Q: How can a binder cover a surface where acidic side chains, which need polar partners, lie among oily ones? The target is an acyl carrier protein from Bacillaceae, and the binder is a nanobody, numbered sequentially along its chain.

Target: MEINNECFIKILKQFVKQDIEDNWETNLGDLGIDSMASIEVLLEIEENYNISFPDELLTADTFSSAKSLWESLELLLVNEGSENEGIV

Starting nanobody: QVQLVETGGGLVQAGGSLRLSCVASGGTDSITSVGWFRQAPGKERDFVAGININRPLTYYQDSVKGRFTISRDNAKNTVYLQMNSLKPEDTAVYYCKALRLINPDTYTLSAVWGRGTLVTVSS

Predicted complex (target, then binder):
Amino acid sequence: MEINNECFIKILKQFVKQDIEDNWETNLGDLGIDSMASIEVLLEIEENYNISFPDELLTADTFSSAKSLWESLELLLVNEGSENEGIV
Amino acid sequence: QVQLVETGGGLVQAGGSLRLSCVASGGTDSITSVGWFRQAPGKERDFVAGININRPLTYYQDSVKGRFTISRDNAKNTVYLQMNSLKPEDTAVYYCKALRLINPDTYTLSAVWGRGTLVTVSS
Repeated sequence: MEINNECFIKILKQFVKQDIEDNWETNLGDLGIDSMASIEVLLEIEENYNISFPDELLTADTFSSAKSLWESLELLLVNEGSENEGIV
Repeated sequence: QVQLVETGGGLVQAGGSLRLSCVASGGTDSITSVGWFRQAPGKERDFVAGININRPLTYYQDSVKGRFTISRDNAKNTVYLQMNSLKPEDTAVYYCKALRLINPDTYTLSAVWGRGTLVTVSS
């Protein structure tokens, strides 16, 4: 099974005018993602990747940059693709 | 070409401990995260714990929180699962899974699985 960050990038581009790839480690607040936008980004990610972020991952560190957010998502995606994976 | 081998399984009494090892070889620099899974007889394979390679970020299934600890030794290309306070319901074949970067242009990840190690917890 292959996973890529194209969907993640497209989601962030809905909220950030700057190039995400060039700003991978830039603070998301500095890119214009406030508390409301953070919630919207989270919901889009959960829907498109068919996952739910546990409360312990919903931290300021997780939402500090695109990199931190992606790494947290990736940890949840390692959970995906079990042999018992079926209709989501 | 990344290969994963699990070791450390065996028979243990309830309340006991085991440490599983997932040793990676071949192209290990491409590994971005590792997870442990288990499959009990007649059951689906379930997630147990995961760890991010470059950040000390871990995540655990609720039923193992406080009992199991996932960790990594980068020098040995090994991810560990320390299992304490073992219960008969922890009996399963334990597998490790790694995500590895196969295309940096799209940040595409592909999974590789180990062959598993059996853990039996007797009452």

A: The site is mostly helical, with the target's E71 and E74 beside its L75 and V78, and it extends to the N-terminal loop. All structures here are computed, and the binding outcomes are read from them rather than measured.

Q: If S33K, R55M, Y59F and L109I were adopted, would they be worth keeping?

A: No, predicted binding declines. In the parent sequence, S33 hydrogen-bonds to target E74, R55 pairs with target D61 and E71, Y59 covers target P54, E56, L75 and L76, and L109 lies against target I3. The variant cannot be placed reliably, so the cause is unresolved.

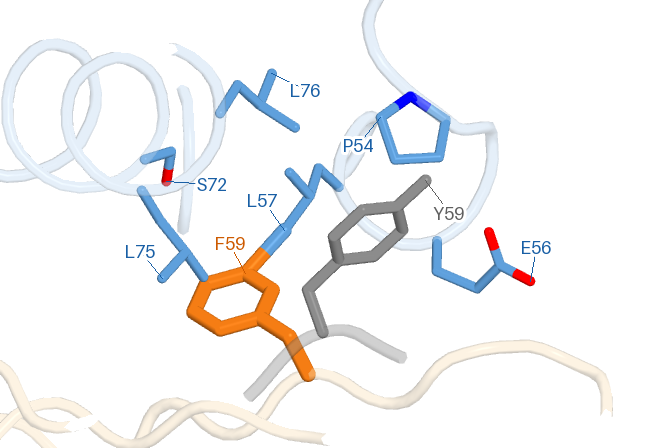
Y59F near target P54, E56, L75 and L76, with the old side chain gray, the new one orange and target residues blue. In every panel, a dashed line is a polar contact in that particular model; some don't hold up in repeat predictions, and the text doesn't count them.

Q: Would S33V alone be a step backward?

A: No, it is a large predicted step forward and enters the parent sequence. This CDR1 position trades its hydrogen bond to target E74 for packing against E74, L75 and V78. Valine's branched hydrocarbon probably suits that partly oily patch better than a hydroxyl does.

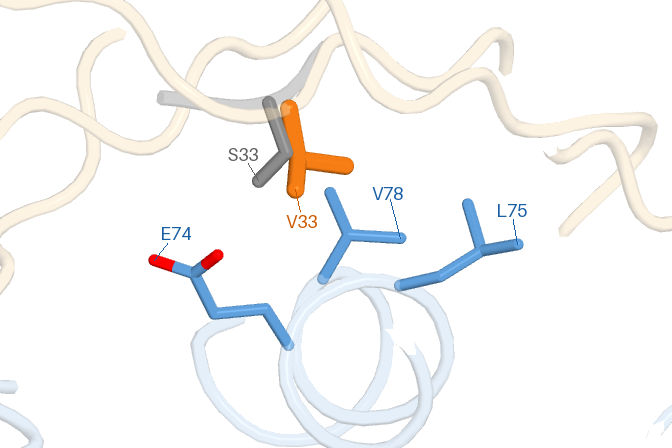
S33V beside target E74, L75 and V78.

Q: Would N52L with S110T strengthen the grip?

A: Yes, the modelled grip strengthens, and both are carried forward. In CDR2, N52 hydrogen-bonds to the backbone of target E71, whereas leucine packs against E71 and L75. Position 110 only grazes the target's N-terminus either way. Extra nonpolar contact at 52 is a plausible explanation, though the trial does not separate the two.

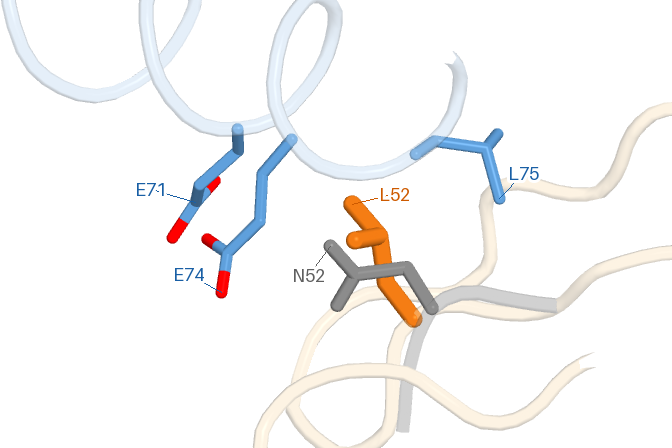
N52L beside target E71, E74 and L75.

Q: How would you characterise D29S, N54S, L101I and L109M together?

A: Favourable: predicted binding improves, and all four join the parent sequence. S54 gains a hydrogen bond to target E71. M109 keeps the backbone bond to target I3 and packs against I3 as well as E74. Positions 29 and 101 have no lasting contact before or after, while binder R55 lets go of target D61 and S68. No one substitution can take the credit.

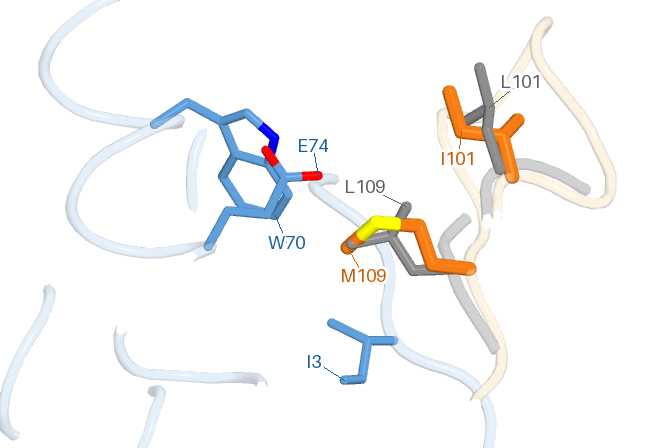
L109M and L101I, with target I3, W70 and E74.

Q: Would L99Y be worth keeping?

A: No, predicted binding declines sharply. L99 in CDR3 rests against target I3 and V78. Tyrosine keeps both and reaches L77, but binder T32 loses its hydrogen bond to target E74. The bulky ring may fit poorly despite touching more of the target.

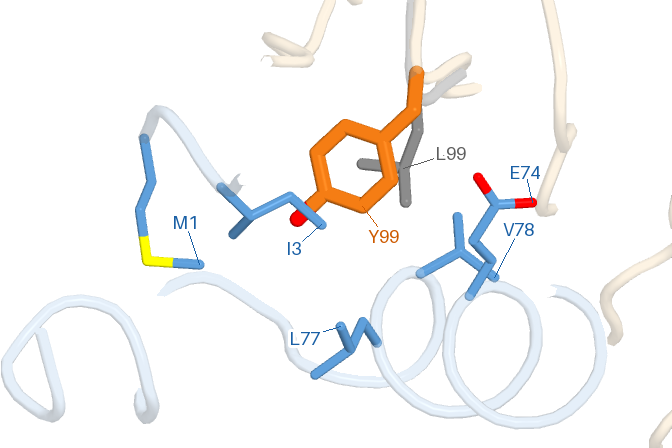
L99Y among target I3, L77 and V78.

Q: Would L52F with S54G be a step backward?

A: Yes, a large one in the prediction. Phenylalanine packs against target E71 and E74, leaving the L75 that leucine covers. Glycine has no hydroxyl to bond with E71. Either loss could matter, as could glycine's added flexibility.

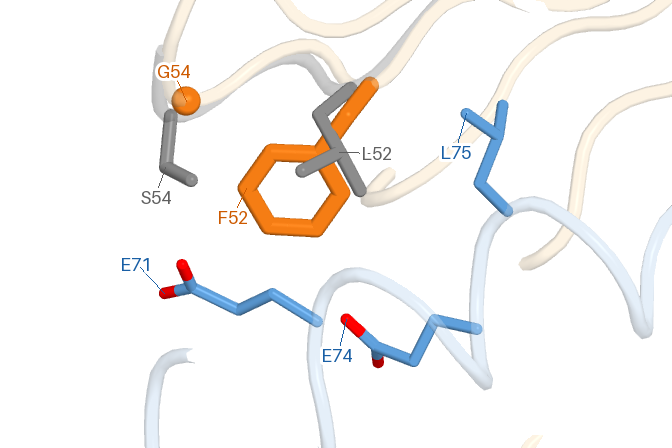
L52F and S54G near target E71, E74 and L75.

Q: Would L52H, T58K, K97I and I102N tighten the hold?

A: No, the computed hold is much weaker. H52 gains a hydrogen bond to target E74 but gives up L75. I97 still touches target V78, yet cannot make lysine's hydrogen bonds to S82 and the backbone of V78 and E80. N102 leaves target E2, and position 58 remains marginal. Several losses coincide, so the blame cannot be assigned.

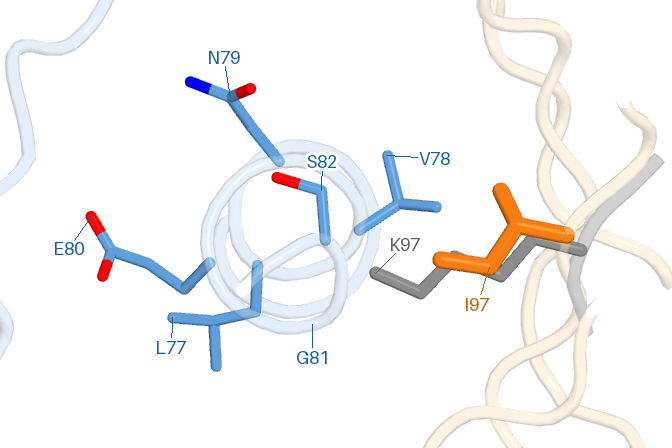
K97I beside target V78, E80 and S82.

Q: What is the effect of L57I, Y59W, K97E and Y107S?

A: Strongly unfavourable in the prediction, with no dependable pose. In the parent sequence, binder L57 and Y59 flank target L75, K97 donates hydrogen bonds, and Y107 contacts target N5, W70 and E74. Glutamate cannot donate as lysine does, and serine is far smaller than tyrosine, but these are only possible causes.

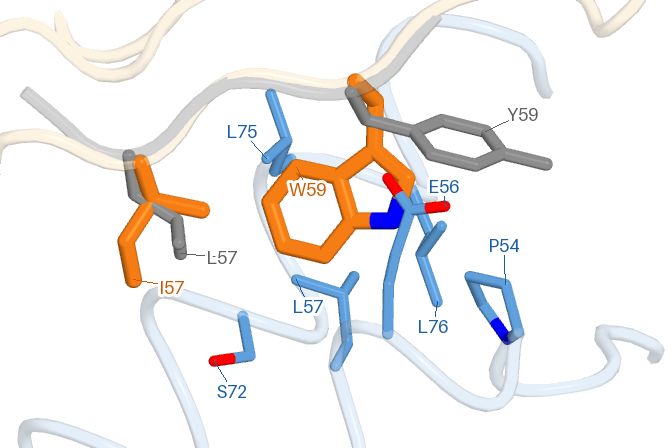
Y59W and L57I laid onto the parent sequence's pose, near target P54, L57, S72 and L75.

Q: If V34I and R55Y were adopted, would they earn their place?

A: No, predicted binding declines. R55 forms a salt bridge with target E71, which tyrosine merely brushes, and the bond from binder S54 to E71 also goes. Position 34 loses only a faint touch on target V78. Leaving E71 without its polar partners is a likely cost, though neither substitution is tested alone.

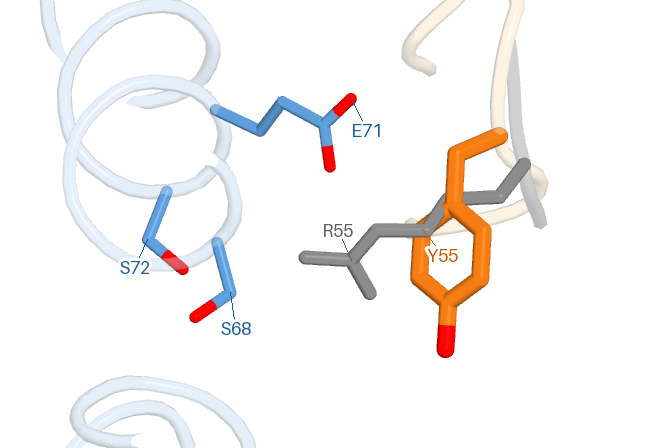
R55Y near target S68, E71 and S72.

Q: Would T32I, R55S, T58D and L99Y set the binder back?

A: Yes, predicted binding worsens greatly, and the pose is too uncertain to read. The set removes the hydroxyl that bonds to target E74 and the charge that pairs with E71, and adds an acid near an acidic surface. L99Y, already costly alone, may be enough to explain it.

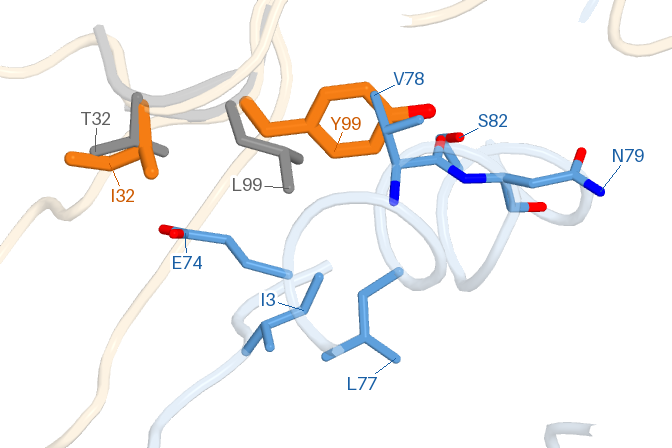
L99Y and T32I laid onto the parent sequence's pose, near target I3, E74 and V78.

Q: Would Y59N with L99I strengthen the grip?

A: No, the modelled grip weakens. Of tyrosine's contacts with target P54, E56, L75 and L76, asparagine retains only L75. Isoleucine, branching closer to the backbone than leucine, keeps target V78 but loses I3. Packing shrinks in two places, and either could be responsible.

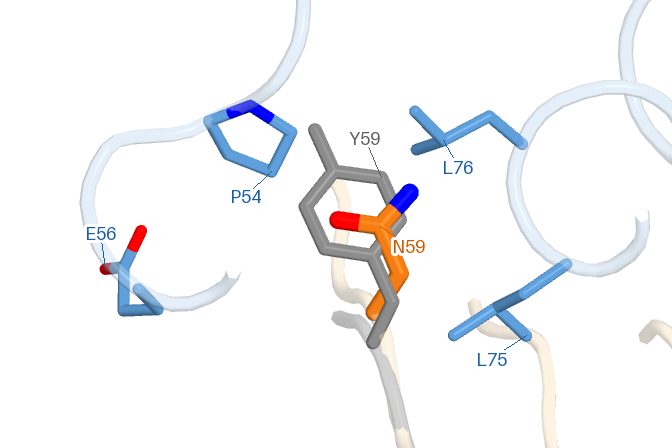
Y59N near target P54, E56, L75 and L76.

Q: How do G35E, G50Y, I51F and L52Q affect binding?

A: Very unfavourably, by prediction, and no trustworthy pose emerges. G35 lies just within reach of target V78, and G50 and I51 of L75, so larger side chains might crowd the interface or disturb the nanobody's fold. Glutamine also puts a polar group where L52 covers target L75.

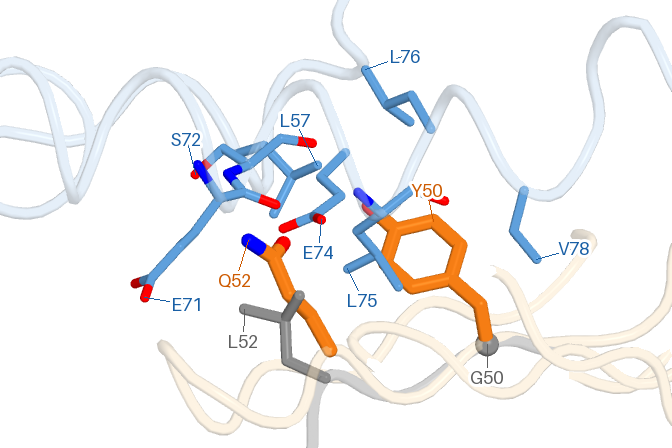
L52Q and G50Y laid onto the parent sequence's pose, near target E71, L75 and V78.

Q: Would S54T, L57E, Y59H and T108Y be worth adopting?

A: No, predicted binding falls steeply. T54 keeps the bond to target E71, E57 adds one to target S72, H59 adds one to target E56, and Y108 reaches target N4 as well as E2. Meanwhile, binder T32 loses its bond to E74, Y107 its packing there, and I102 its contact with E2. Placing a carboxylate against the target's L57 and L75 may cost more than the new bonds repay.

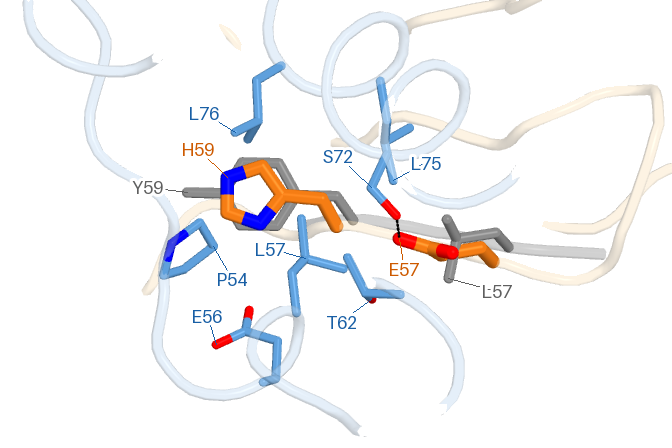
Y59H and L57E among target E56, L57, S72 and L75.

Q: Would Y59Q be a step backward?

A: No, the prediction is more like standing still, and the parent sequence keeps tyrosine. Glutamine contacts only target L75, giving up P54, E56 and L76, and binder T32 loses its bond to target E74. Those contacts seem dispensable here. The earlier decline with Y59N and L99I may therefore reflect L99I or asparagine's shorter reach.

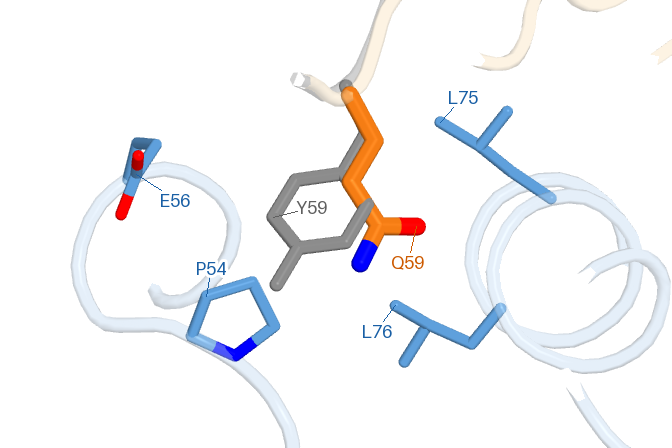
Y59Q near target P54, E56, L75 and L76.

Q: Would S54T, T58S, Y107R and T108E improve the hold?

A: No, the expected hold is far weaker. R107 forms a salt bridge with target E74 but loses tyrosine's packing on W70 and E74. E108 brings a negative charge close to target E2, which binder I102 no longer touches. T54 keeps its bond to target E71, and position 58 stays peripheral. Repulsion and lost aromatic packing are both plausible causes.

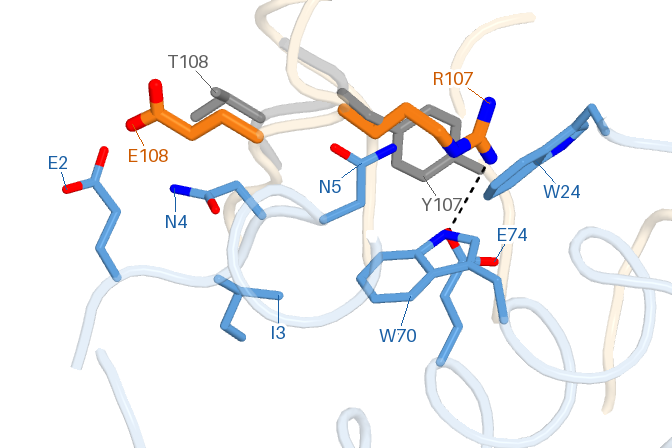
Y107R and T108E near target E2, N5, W70 and E74.

Q: How would you characterise I102P?

A: Strongly unfavourable in the prediction. Isoleucine packs against target E2, while proline has no stable contact. Binder L99 also leaves target I3, Y107 leaves target W70, and T32 loses its bond to target E74. Proline's restricted backbone may reshape CDR3, spreading the effect beyond one residue.

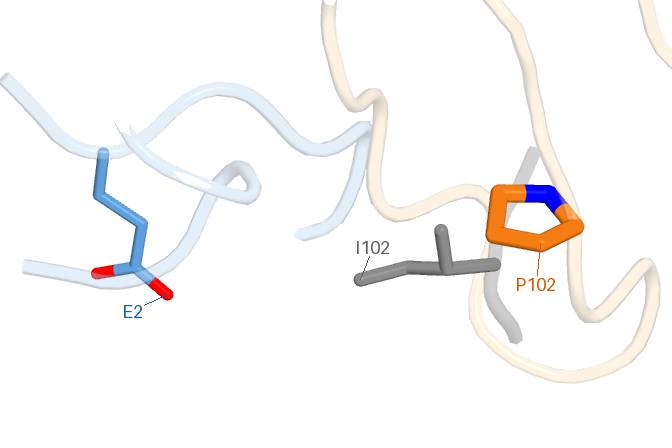
I102P beside target E2.

Q: Would T32I with Y59F be worth keeping?

A: No, predicted binding drops greatly, with no reliable pose. Each removes a hydroxyl, and that of T32 bonds to target E74. The Y59Q variant loses that bond at little cost, so isoleucine's extra bulk may matter more. However, each substitution also appears in another poorly placed variant, and neither is isolated.

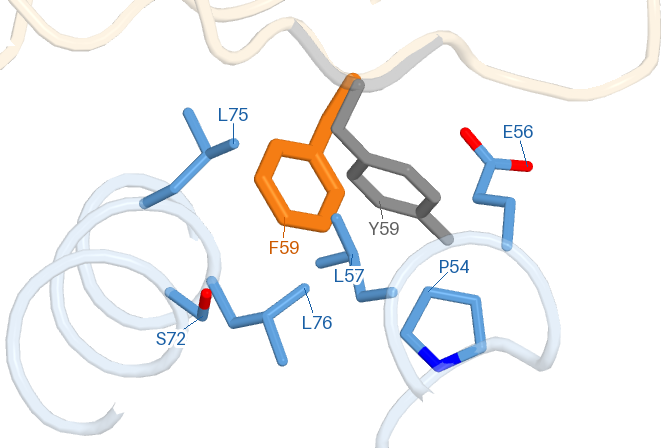
Y59F laid onto the parent sequence's pose, near target P54, E56, L75 and L76.

Q: Would K97Y be a step backward?

A: Yes, predicted binding worsens greatly. Tyrosine keeps the packing on target V78 but loses lysine's hydrogen bonds to S82 and the backbone of V78 and E80. Binder V33 also leaves target V78, and F37 leaves target N79. A flexible amine probably suits the exposed carbonyls at this helix end, in keeping with the K97I and K97E variants.

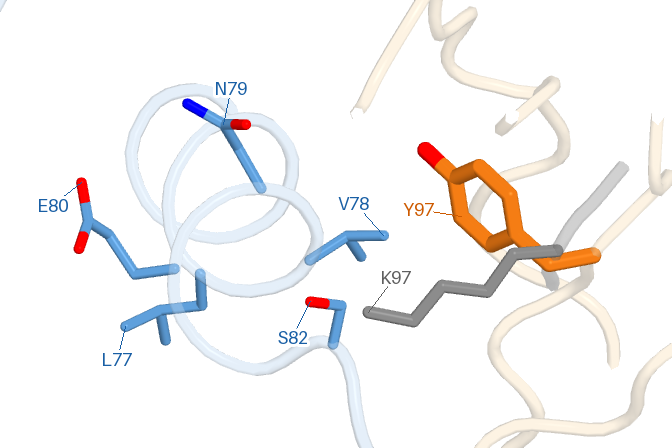
K97Y beside target V78, N79, E80 and S82.

Q: Which design comes out best overall?

A: The one carrying D29S, S33V, N52L, N54S, L101I, L109M and S110T. It is predicted to bind far better than the start, with moderate confidence in its interface.

Its sequence: QVQLVETGGGLVQAGGSLRLSCVASGGTSSITVVGWFRQAPGKERDFVAGILISRPLTYYQDSVKGRFTISRDNAKNTVYLQMNSLKPEDTAVYYCKALRIINPDTYTMTAVWGRGTLVTVSS

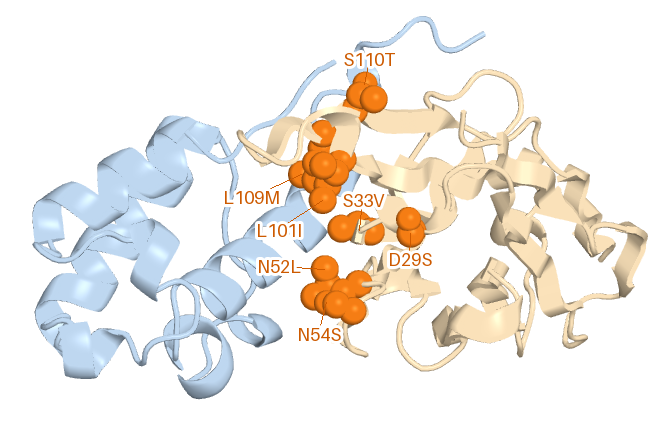
The whole final complex, with the target pale blue, the binder pale orange and side chains that differ from the start as orange spheres.

Q: What does this target want from a binder?

A: The predictions favor moderately sized nonpolar side chains around target L75 and V78: valine at binder position 33, the clearest single gain, and leucine at 52, 57 and 99. Around them, they favor polar partners, with S54 and R55 at target E71, T32 at E74, and K97 at the helix end. In CDR3, I102, Y107 and M109 cover the target's N-terminal loop and neighbouring helix. Position 59 tolerates glutamine as well as tyrosine.

On single substitutions, the predictions argue against tyrosine at 97 or 99 and proline at 102. Less certainly, because the evidence comes from combinations, they disfavor acids at 57 or 108 and bulk at 32, 35 or 50.